Substitutions in a minibinder against a methyltransferase domain-containing protein

The surface this binder covers, on a methyltransferase domain-containing protein, is formed by the N-terminal stretch of the target chain and several neighboring loops and helices. The 66-residue minibinder meets it mainly through its first strand and second helix. All structures and binding effects described here are calculated, and none has been measured.

Target sequence, possibly one domain of the full protein: MDLPRQFLIREGDLRILNPFSPAKLADLGRVLKLTPGTTLVDFCSGRGEMLCTWARDYGITGVGVDISTTWVSEATQRATELGVSVEFRHGDAATFVSPDKSDIAACIGATWIGDGIEGTIKIIQRSLKPGGMLLIGEPYWRLDPPDQETVTACHMAAKDDLRDLPGLVAHFGDLGYDVVEMMLSNQDDWDRYEAAHWLNIRRWLDANPTDPLHAEMRAELDTAPVSHVRYQRDYLGWGVFALIER

Starting binder sequence: MKKTRTLTFEFKVGDRTYIVDNIVVGNSTPSDLLKQFEATEGKMLEEDYKLIKRVFKHLLRHINLP

Computed backbone of the complex, before any changes:
């Protein structure tokens, strides 16, 4: 499946499609104490930066699955450029089951594949060894939104569509998992991520003055920076949580 | 943005192309936008519709829709 051009324009050539810096992604691999030969399956692997850089830096091996044919191709090219043994497959992550179970199963920023955290865990745990680790990347309310305007600006239909951080951690416990590691985006990580999209949009606007999407992308850039500092920057959090079944 | 405007999304699944147009924005909630998308159900192969709907729900979390 190819995503709408609006998203490809925003994402540009970004290698990490989440509010993590390259340094923070590397730090996550370090604190998880990854060892050579650790196996990982990444559900919705995007451009493959996590698998590729953790293979390079920590010696993991693995498989990524993503619905985007473009991102699977770019991820495969990245693995070749880095000389690492990681495979990327085009497919629907919601139906994927690895024939070889892994030490780690990850879904980073993509719990929509299971219509939420519980459904996503049910999908990805089918590829996980007994006693293995889940990695879940998930947003939360950094601050309690005061009104529906703020909820809508943060891309939610209702306040209760997202938990606060204590509620998110408790939810993993309610599902029968111990949280054994946690790494959170700070507000600067969010700023770097969002500003990269603004720059990508502006460069695209300059290069494509007659494209039918020009007015739409212009309107997004006109409002996105102010919306970010008024709403999302204060109210949205994001993090990766490492889980082991009790 | 104070003006009502519409968005158009092009989804490609293999050799099939689907145009989801006339998505009205401006004070719309994600639920309102999803309901507008659901009007396309009969215009797609069932498997493609289910996939695109899940992806569209995700994409709505990344679009500024004032």
């Amino acid at each position: 499946m190819d995503l709408p051009r609006q998203f490809l324009i925003r994402e540009g050539d970004l290698r990490i499609l989440n509010p993590f810096s390259p340094a923070k992604l590397a730090d996550l691999g370090r604190v998880l104490k990854l060892t050579p030969g650790t196996t990982l399956v990444d559900f919705c692997s995007g451009r493959g930066e996590m698998l590729c850089t953790w293979a390079r830096d920590y010696g993991i091996t693995g498989v990524g699955v993503d619905i985007s044919t473009t991102w699977v191709s770019e991820a495969t090219q990245r693995a070749t450029e880095l000389g690492v043994s990681v495979e990327f497959r085009h497919g629907d992550a919601a139906t994927f089951v690895s024939p070889d179970k892994s030490d780690i199963a990850a879904c980073i920023g993509a719990t929509w594949i299971g219509d939420g955290i519980e459904g996503t865990i049910k999908i990805i745990q089918r590829s996980l060894k007994p006693g293995g680790m889940l990695l879940i990347g998930e947003p939360y309310w950094r601050l309690d939104p005061p009104d529906q305007e703020t909820v809508t600006a943060c891309h939610m239909a209702a306040k209760d569509d997202l938990r606060d951080l204590p509620g998110l951690v408790a939810h993993f416990g309610d599902l029968g998992y111990d949280v054994v590691e946690m790494m959170l985006s700070n507000q600067d990580d969010w700023d770097r991520y969002e500003a990269a999209h603004w720059l990508n949009i502006r460069r695209w606007l300059d290069a494509n003055p007659t494209d039918p999407l020009h007015a739409e992308m212009r309107a997004e850039l006109d409002t996105a920076p102010v919306s970010h500092v008024r709403y999302q920057r204060d109210y949205l959090g994001w993090g990766v949580f490492a889980l082991i079944e009790r | 943005m104070k003006k009502t405007r519409t968005l158009t999304f092009e989804f490609k699944v293999g050799d099939r192309t689907y145009i989801v147009d006339n998505i009205v924005v401006g004070n719309s909630t994600p639920s309102d936008l999803l309901k507008q998308f659901e009007a396309t159900e009969g215009k797609m192969l069932e498997e493609d519709y289910k996939l695109i709907k899940r992806v569209f729900k995700h994409l709505l979390r990344h679009i500024n829709l004032p």

The binder's first strand runs along target M1 to F7, while its second helix reaches target F7, I67, D92 and W112. Below, residues belong to the binder unless marked as the target's. Each round is compared with the baseline, the best design up to that point.

Round 1 tries R5->E/R54->F/L60->S, and computed binding goes down sharply. In the second helix, R54 forms a salt bridge with target D92 and rests against target W112, whereas R5 and L60 only graze the surface. Phenylalanine cannot pair with a carboxylate, which is a plausible cause, but the variant has no reliable bound model to check this against.

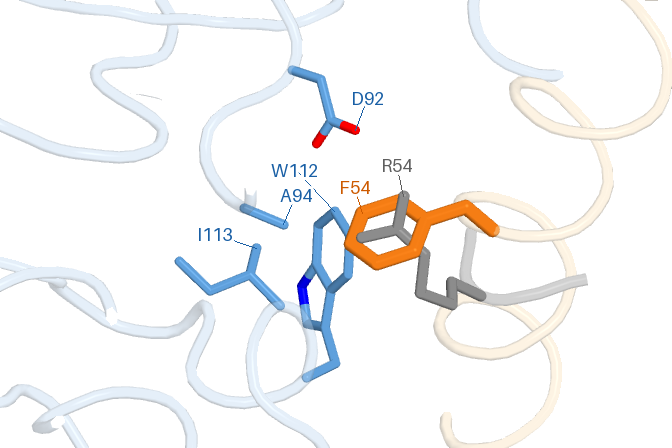
R54->F is shown with target D92, A94, W112 and I113, the old side chain in gray, the new in orange and target residues in blue. Only one of the repeated predictions is pictured each time, with dashes for its possible hydrogen bonds; the discussion ignores those that don't recur across predictions.

In round 2, K12->N/L51->W is disfavored by the calculation. K12 pairs with target D2 through the backbone, which asparagine could also do. L51, in the second helix, lies against target M1 and I67, where tryptophan may be too bulky. The variant's placement is uncertain, so crowding remains a guess.

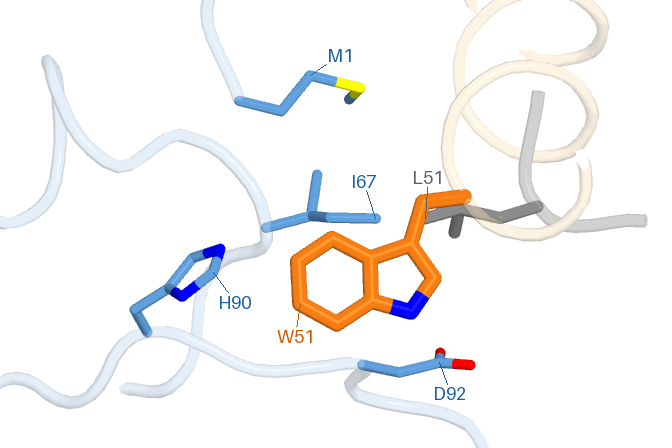
L51->W is shown with target M1, I67, H90 and D92.

Round 3 makes S31->D/H58->F/L60->A, and the predicted effect is about neutral. F58 stays against target W112 without the histidine's hydrogen bond, suggesting that a ring may be enough there. D31 settles onto target A157, A60 gives up a faint contact with target H155, and I63 loses its backbone hydrogen bond to that same residue. Gains and losses may cancel, and the baseline stays.

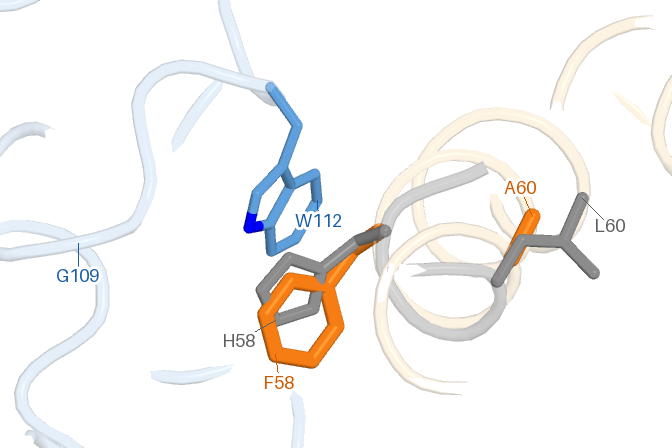
H58->F/L60->A is shown with target G109 and W112.

With R5->Y/V55->M/L59->F in round 4, computed binding goes down. V55 and L59 sit a helical turn apart, the first against target M1 and W112, the second against target P4 and F7. Both replacements are hydrophobic but larger, so they may overfill the patch, although no dependable complex emerges to show it.

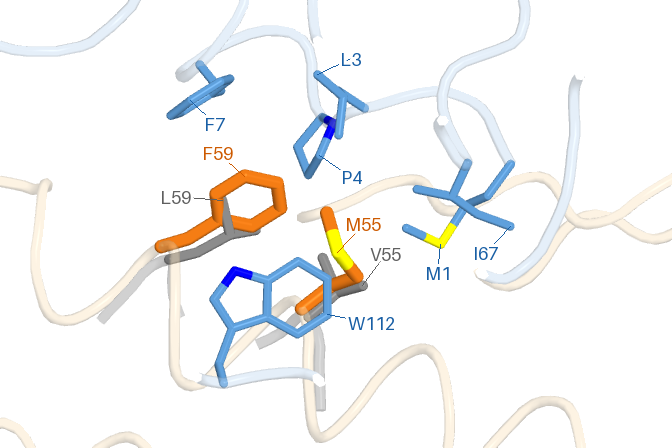
V55->M/L59->F is shown with target M1, P4, F7 and W112.

Round 5 introduces F11->W/P66->Q, which is favored by the calculation. In the first strand, W11 covers target M1 and P4 as phenylalanine did, but offers them a broader ring. At the C-terminus, P66 only brushed target T223, while Q66 lies against target A153. T8 gains a backbone hydrogen bond to target E216, and K57 loses its salt bridge with target D115. Better packing at either substituted site could explain the gain, and both substitutions enter the baseline.

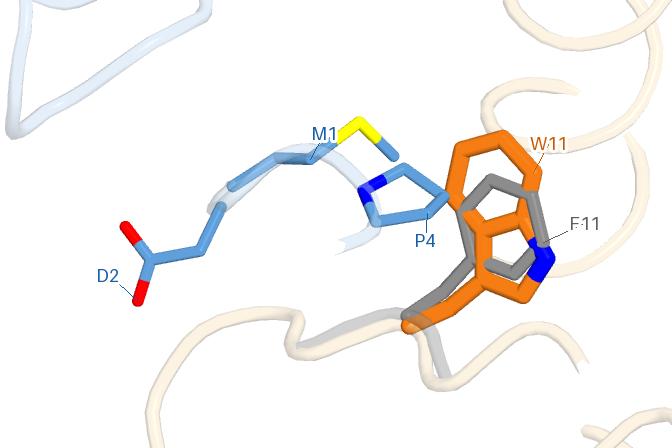
F11->W is shown with target M1, D2 and P4.

For R5->E/L51->I in round 6, the predicted effect is negative. E5 loses a light touch on target A219, while I51 retains the leucine's partners, target M1 and I67. Elsewhere, I52 leaves target M1, and the backbone hydrogen bonds from T8 to target E216 and from I63 to target H155 disappear. Either the charge reversal or the altered branching may shift how the binder sits.

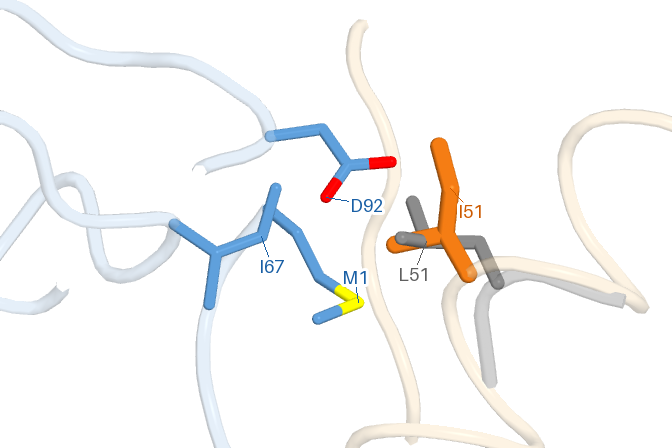
L51->I is shown with target M1, I67 and D92.

Round 7 tests S28->Q/T29->I/P30->A, and computed binding falls. Loop positions 28 and 29 only skim target T152, before and after. P30, at the start of the first helix, fits against target H155 and M156, whereas alanine hardly reaches the surface. The proline ring probably supplies both packing and rigidity, though its share is not isolated.

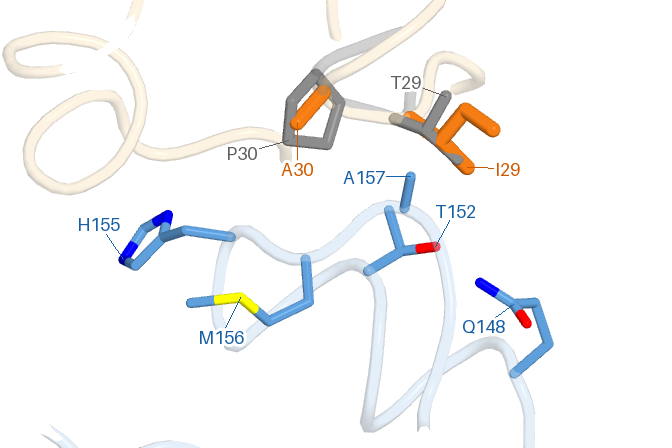
T29->I/P30->A is shown with target Q148, T152, H155, M156 and A157.

In round 8, F9->M/R54->K/R61->Q has a negative predicted effect. M9 keeps the phenylalanine's contact with target P4 but loses target Q6, and Q61 stays on target M156. K54 lies against target W112 and I113 without bridging to target D92. Positive charge alone therefore seems unable to replace arginine's reach and geometry, although the missing ring at position 9 may also matter.

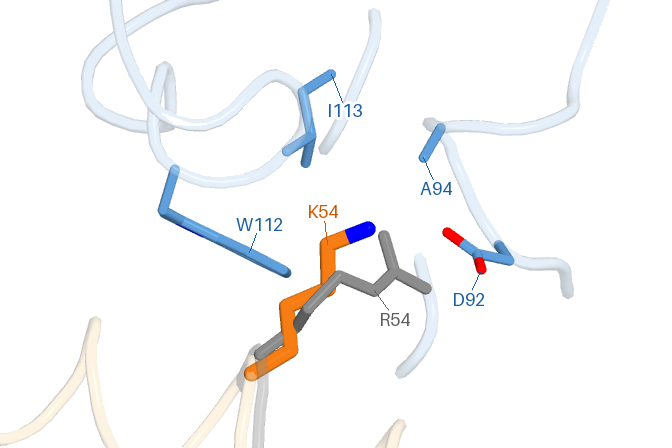
R54->K is shown with target D92, A94, W112 and I113.

Round 9 brings R5->K/N27->L/L59->I, which is strongly disfavored by the calculation. Neither K5 nor L27 makes lasting contact with the target. L59 touches target P4 and F7, but isoleucine reaches only the proline, and T8 loses its bond to target E216. Isoleucine branches closer to the backbone and suits a helix less well, so shape may count here as much as hydrophobicity.

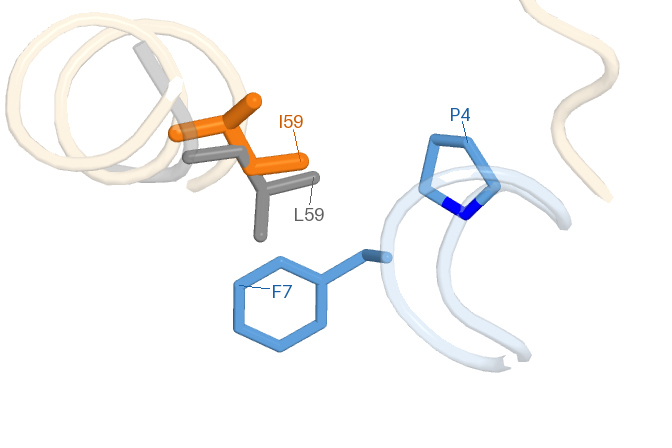
L59->I is shown with target P4 and F7.

After V13->L/H58->L in round 10, computed binding goes down. L13 makes fuller contact with target M1 than valine did, and L58 still meets target W112, but V55 loses its hold on that tryptophan. Taken with round 3, this suggests that position 58 prefers a flat ring. The salt bridge from K57 to target D115 returns, as it also does in round 9, without rescuing the design.

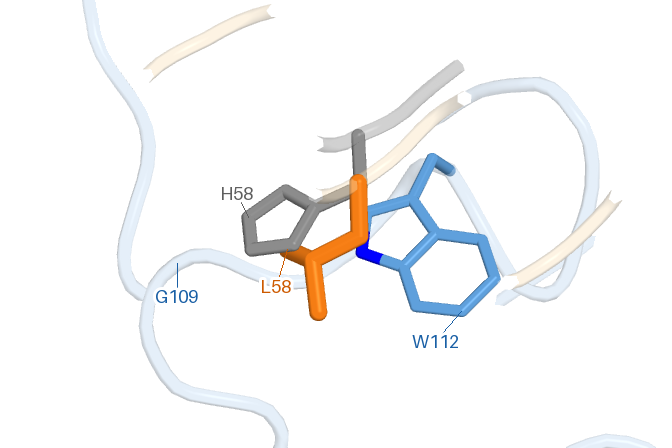
H58->L is shown with target G109 and W112.

Round 11 applies W11->F/L60->A/Q66->N, and the predicted effect is negative. F11 still covers target M1 and P4, but the shorter N66 trades target A153 for a glancing contact with target T223, and T8 loses its bond to target E216. Since L60->A was part of a neutral round, undoing the gains of round 5 is the likelier cause.

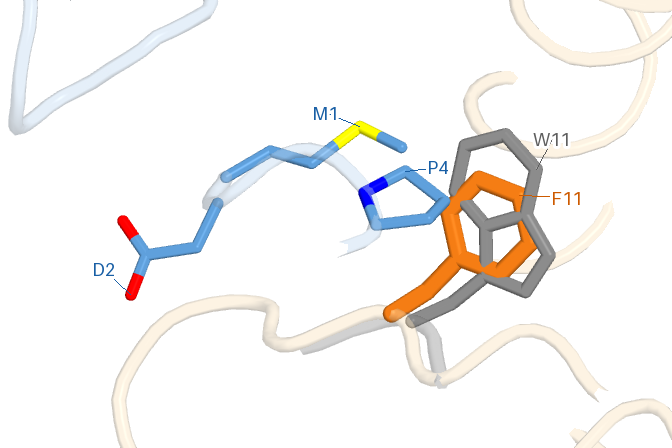
W11->F is shown with target M1, D2 and P4.

In round 12, I52->A/Q66->F sends computed binding far down. Alanine in the second helix gives up most of the isoleucine's packing against target M1, and residue 66 moves from target A153 to target T152. Hydrogen bonds from T8 to target E216 and from N64 to target T223 also go. A gap beside the methionine and a displaced tail could both contribute.

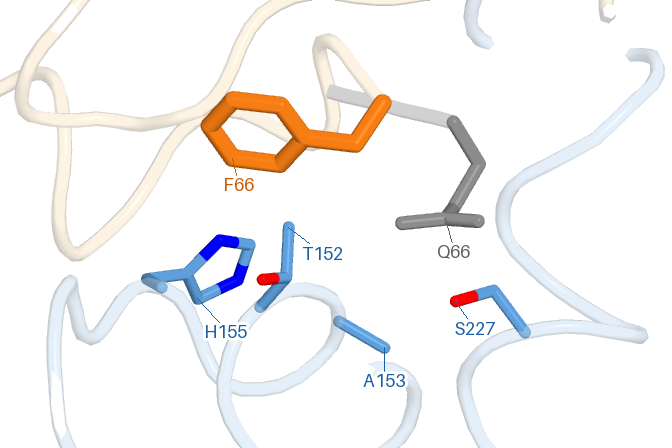
Q66->F is shown with target T152, A153, H155 and S227.

Round 13 combines W11->Y/I52->W/L60->Y and is heavily disfavored by the calculation. W11 and I52 both contact target M1, while L60 sits at the edge near target H155. A polar hydroxyl at 11 and a much larger side chain at 52 may disturb the fit around the methionine, but the new contacts cannot be modelled with confidence.

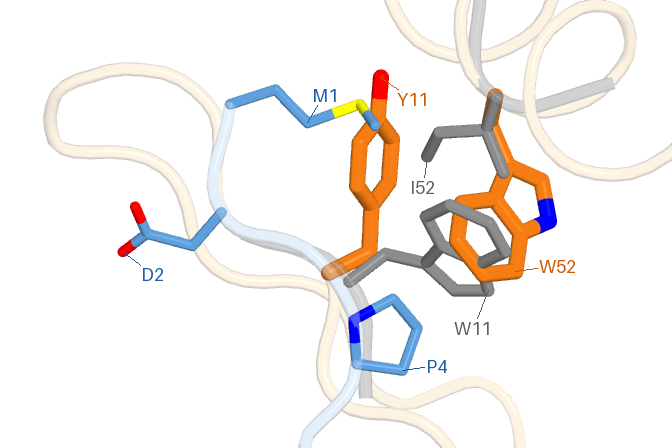
W11->Y/I52->W is shown with target M1, D2 and P4.

For E10->I/R54->H/V55->F in round 14, the predicted effect is strongly negative. E10 is peripheral, lightly touching target L3 and P4. Histidine is shorter than arginine and mostly uncharged, making it a poor partner for target D92, and phenylalanine may not fit the valine's place between target M1 and W112. With no trustworthy bound structure, both explanations are tentative.

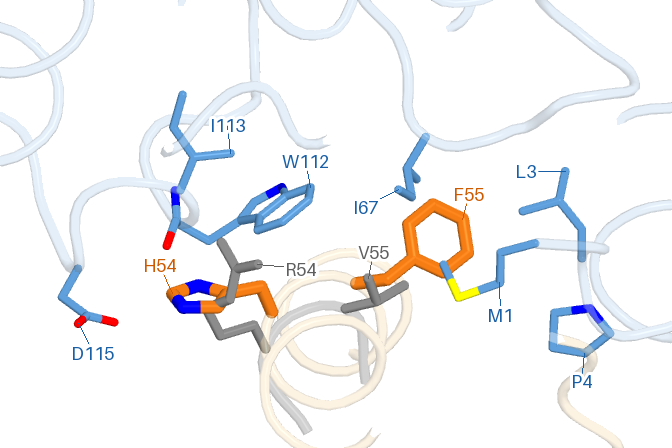
R54->H/V55->F is shown with target M1, I67, W112, I113 and D115.

Round 15 makes N22->M/L45->E/H62->F, and computed binding goes up. Positions 22 and 45 have no persistent target contact before or after. At the end of the second helix, F62 keeps the histidine's packing against target F7 and its backbone hydrogen bond to target R10. I63 now also meets target F7 and Q66 reaches target S227, while L59 leaves target P4. A less polar ring plausibly suits target F7, though the other substitutions could act through the binder's fold. All three are carried forward.

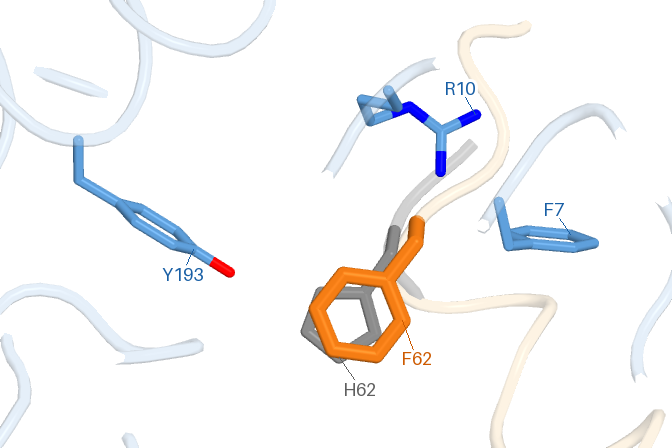
H62->F is shown with target F7, R10 and Y193.

With K2->Y/V55->I/Q66->L in round 16, computed binding drops steeply. K2 has no stable target partner, V55 rests on target M1, and Q66 lies against target A153 and S227. Even one extra carbon may crowd position 55, or leucine may suit the partly polar tail site poorly. The variant cannot be placed reliably, so the cause stays open.

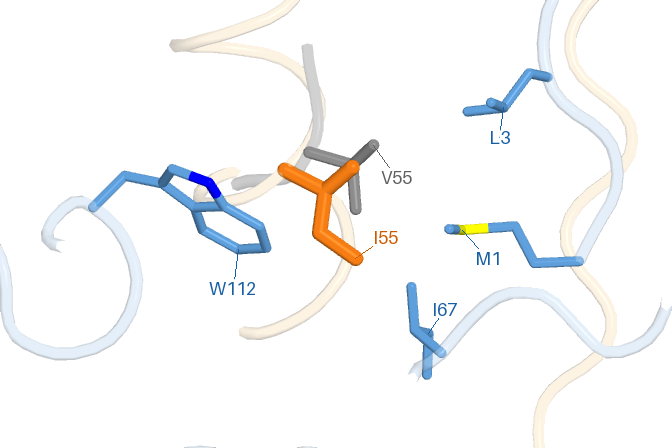
V55->I is shown with target M1, L3, I67 and W112.

The best design overall comes from round 15 and carries F11->W/N22->M/L45->E/H62->F/P66->Q. Its computed binding is far better than that of the start, and its interface is predicted with moderate confidence.

Final binder sequence: MKKTRTLTFEWKVGDRTYIVDMIVVGNSTPSDLLKQFEATEGKMEEEDYKLIKRVFKHLLRFINLQ

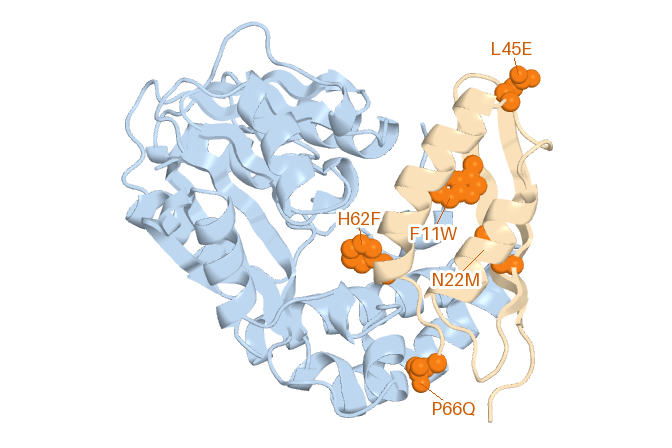
The whole final complex is shown with the target in pale blue, the binder in pale orange and side chains that differ from the start as orange spheres.

The predictions favor a binder that encloses the target's N-terminal stretch. On the strand, this means backbone hydrogen bonds from T8 and K12, with aromatic F9 and W11 over target P4. On the helix, it means aliphatic L51, I52 and V55 around target M1, and L59 and F62, joined by the adjacent I63, around target F7. Around this core, the favored design has arginine at 54 for target D92, a ring at 58 for target W112, proline at 30 for target H155 and M156, and glutamine at 66 for target A153 and S227.

Because substitutions always come in groups, each single-position preference is an inference. With that caution, the predictions argue against enlarging residues 51, 52, 55 or 59, trimming I52 to alanine, exchanging L51 or L59 for isoleucine, replacing R54, or putting a large hydrophobic side chain at 66.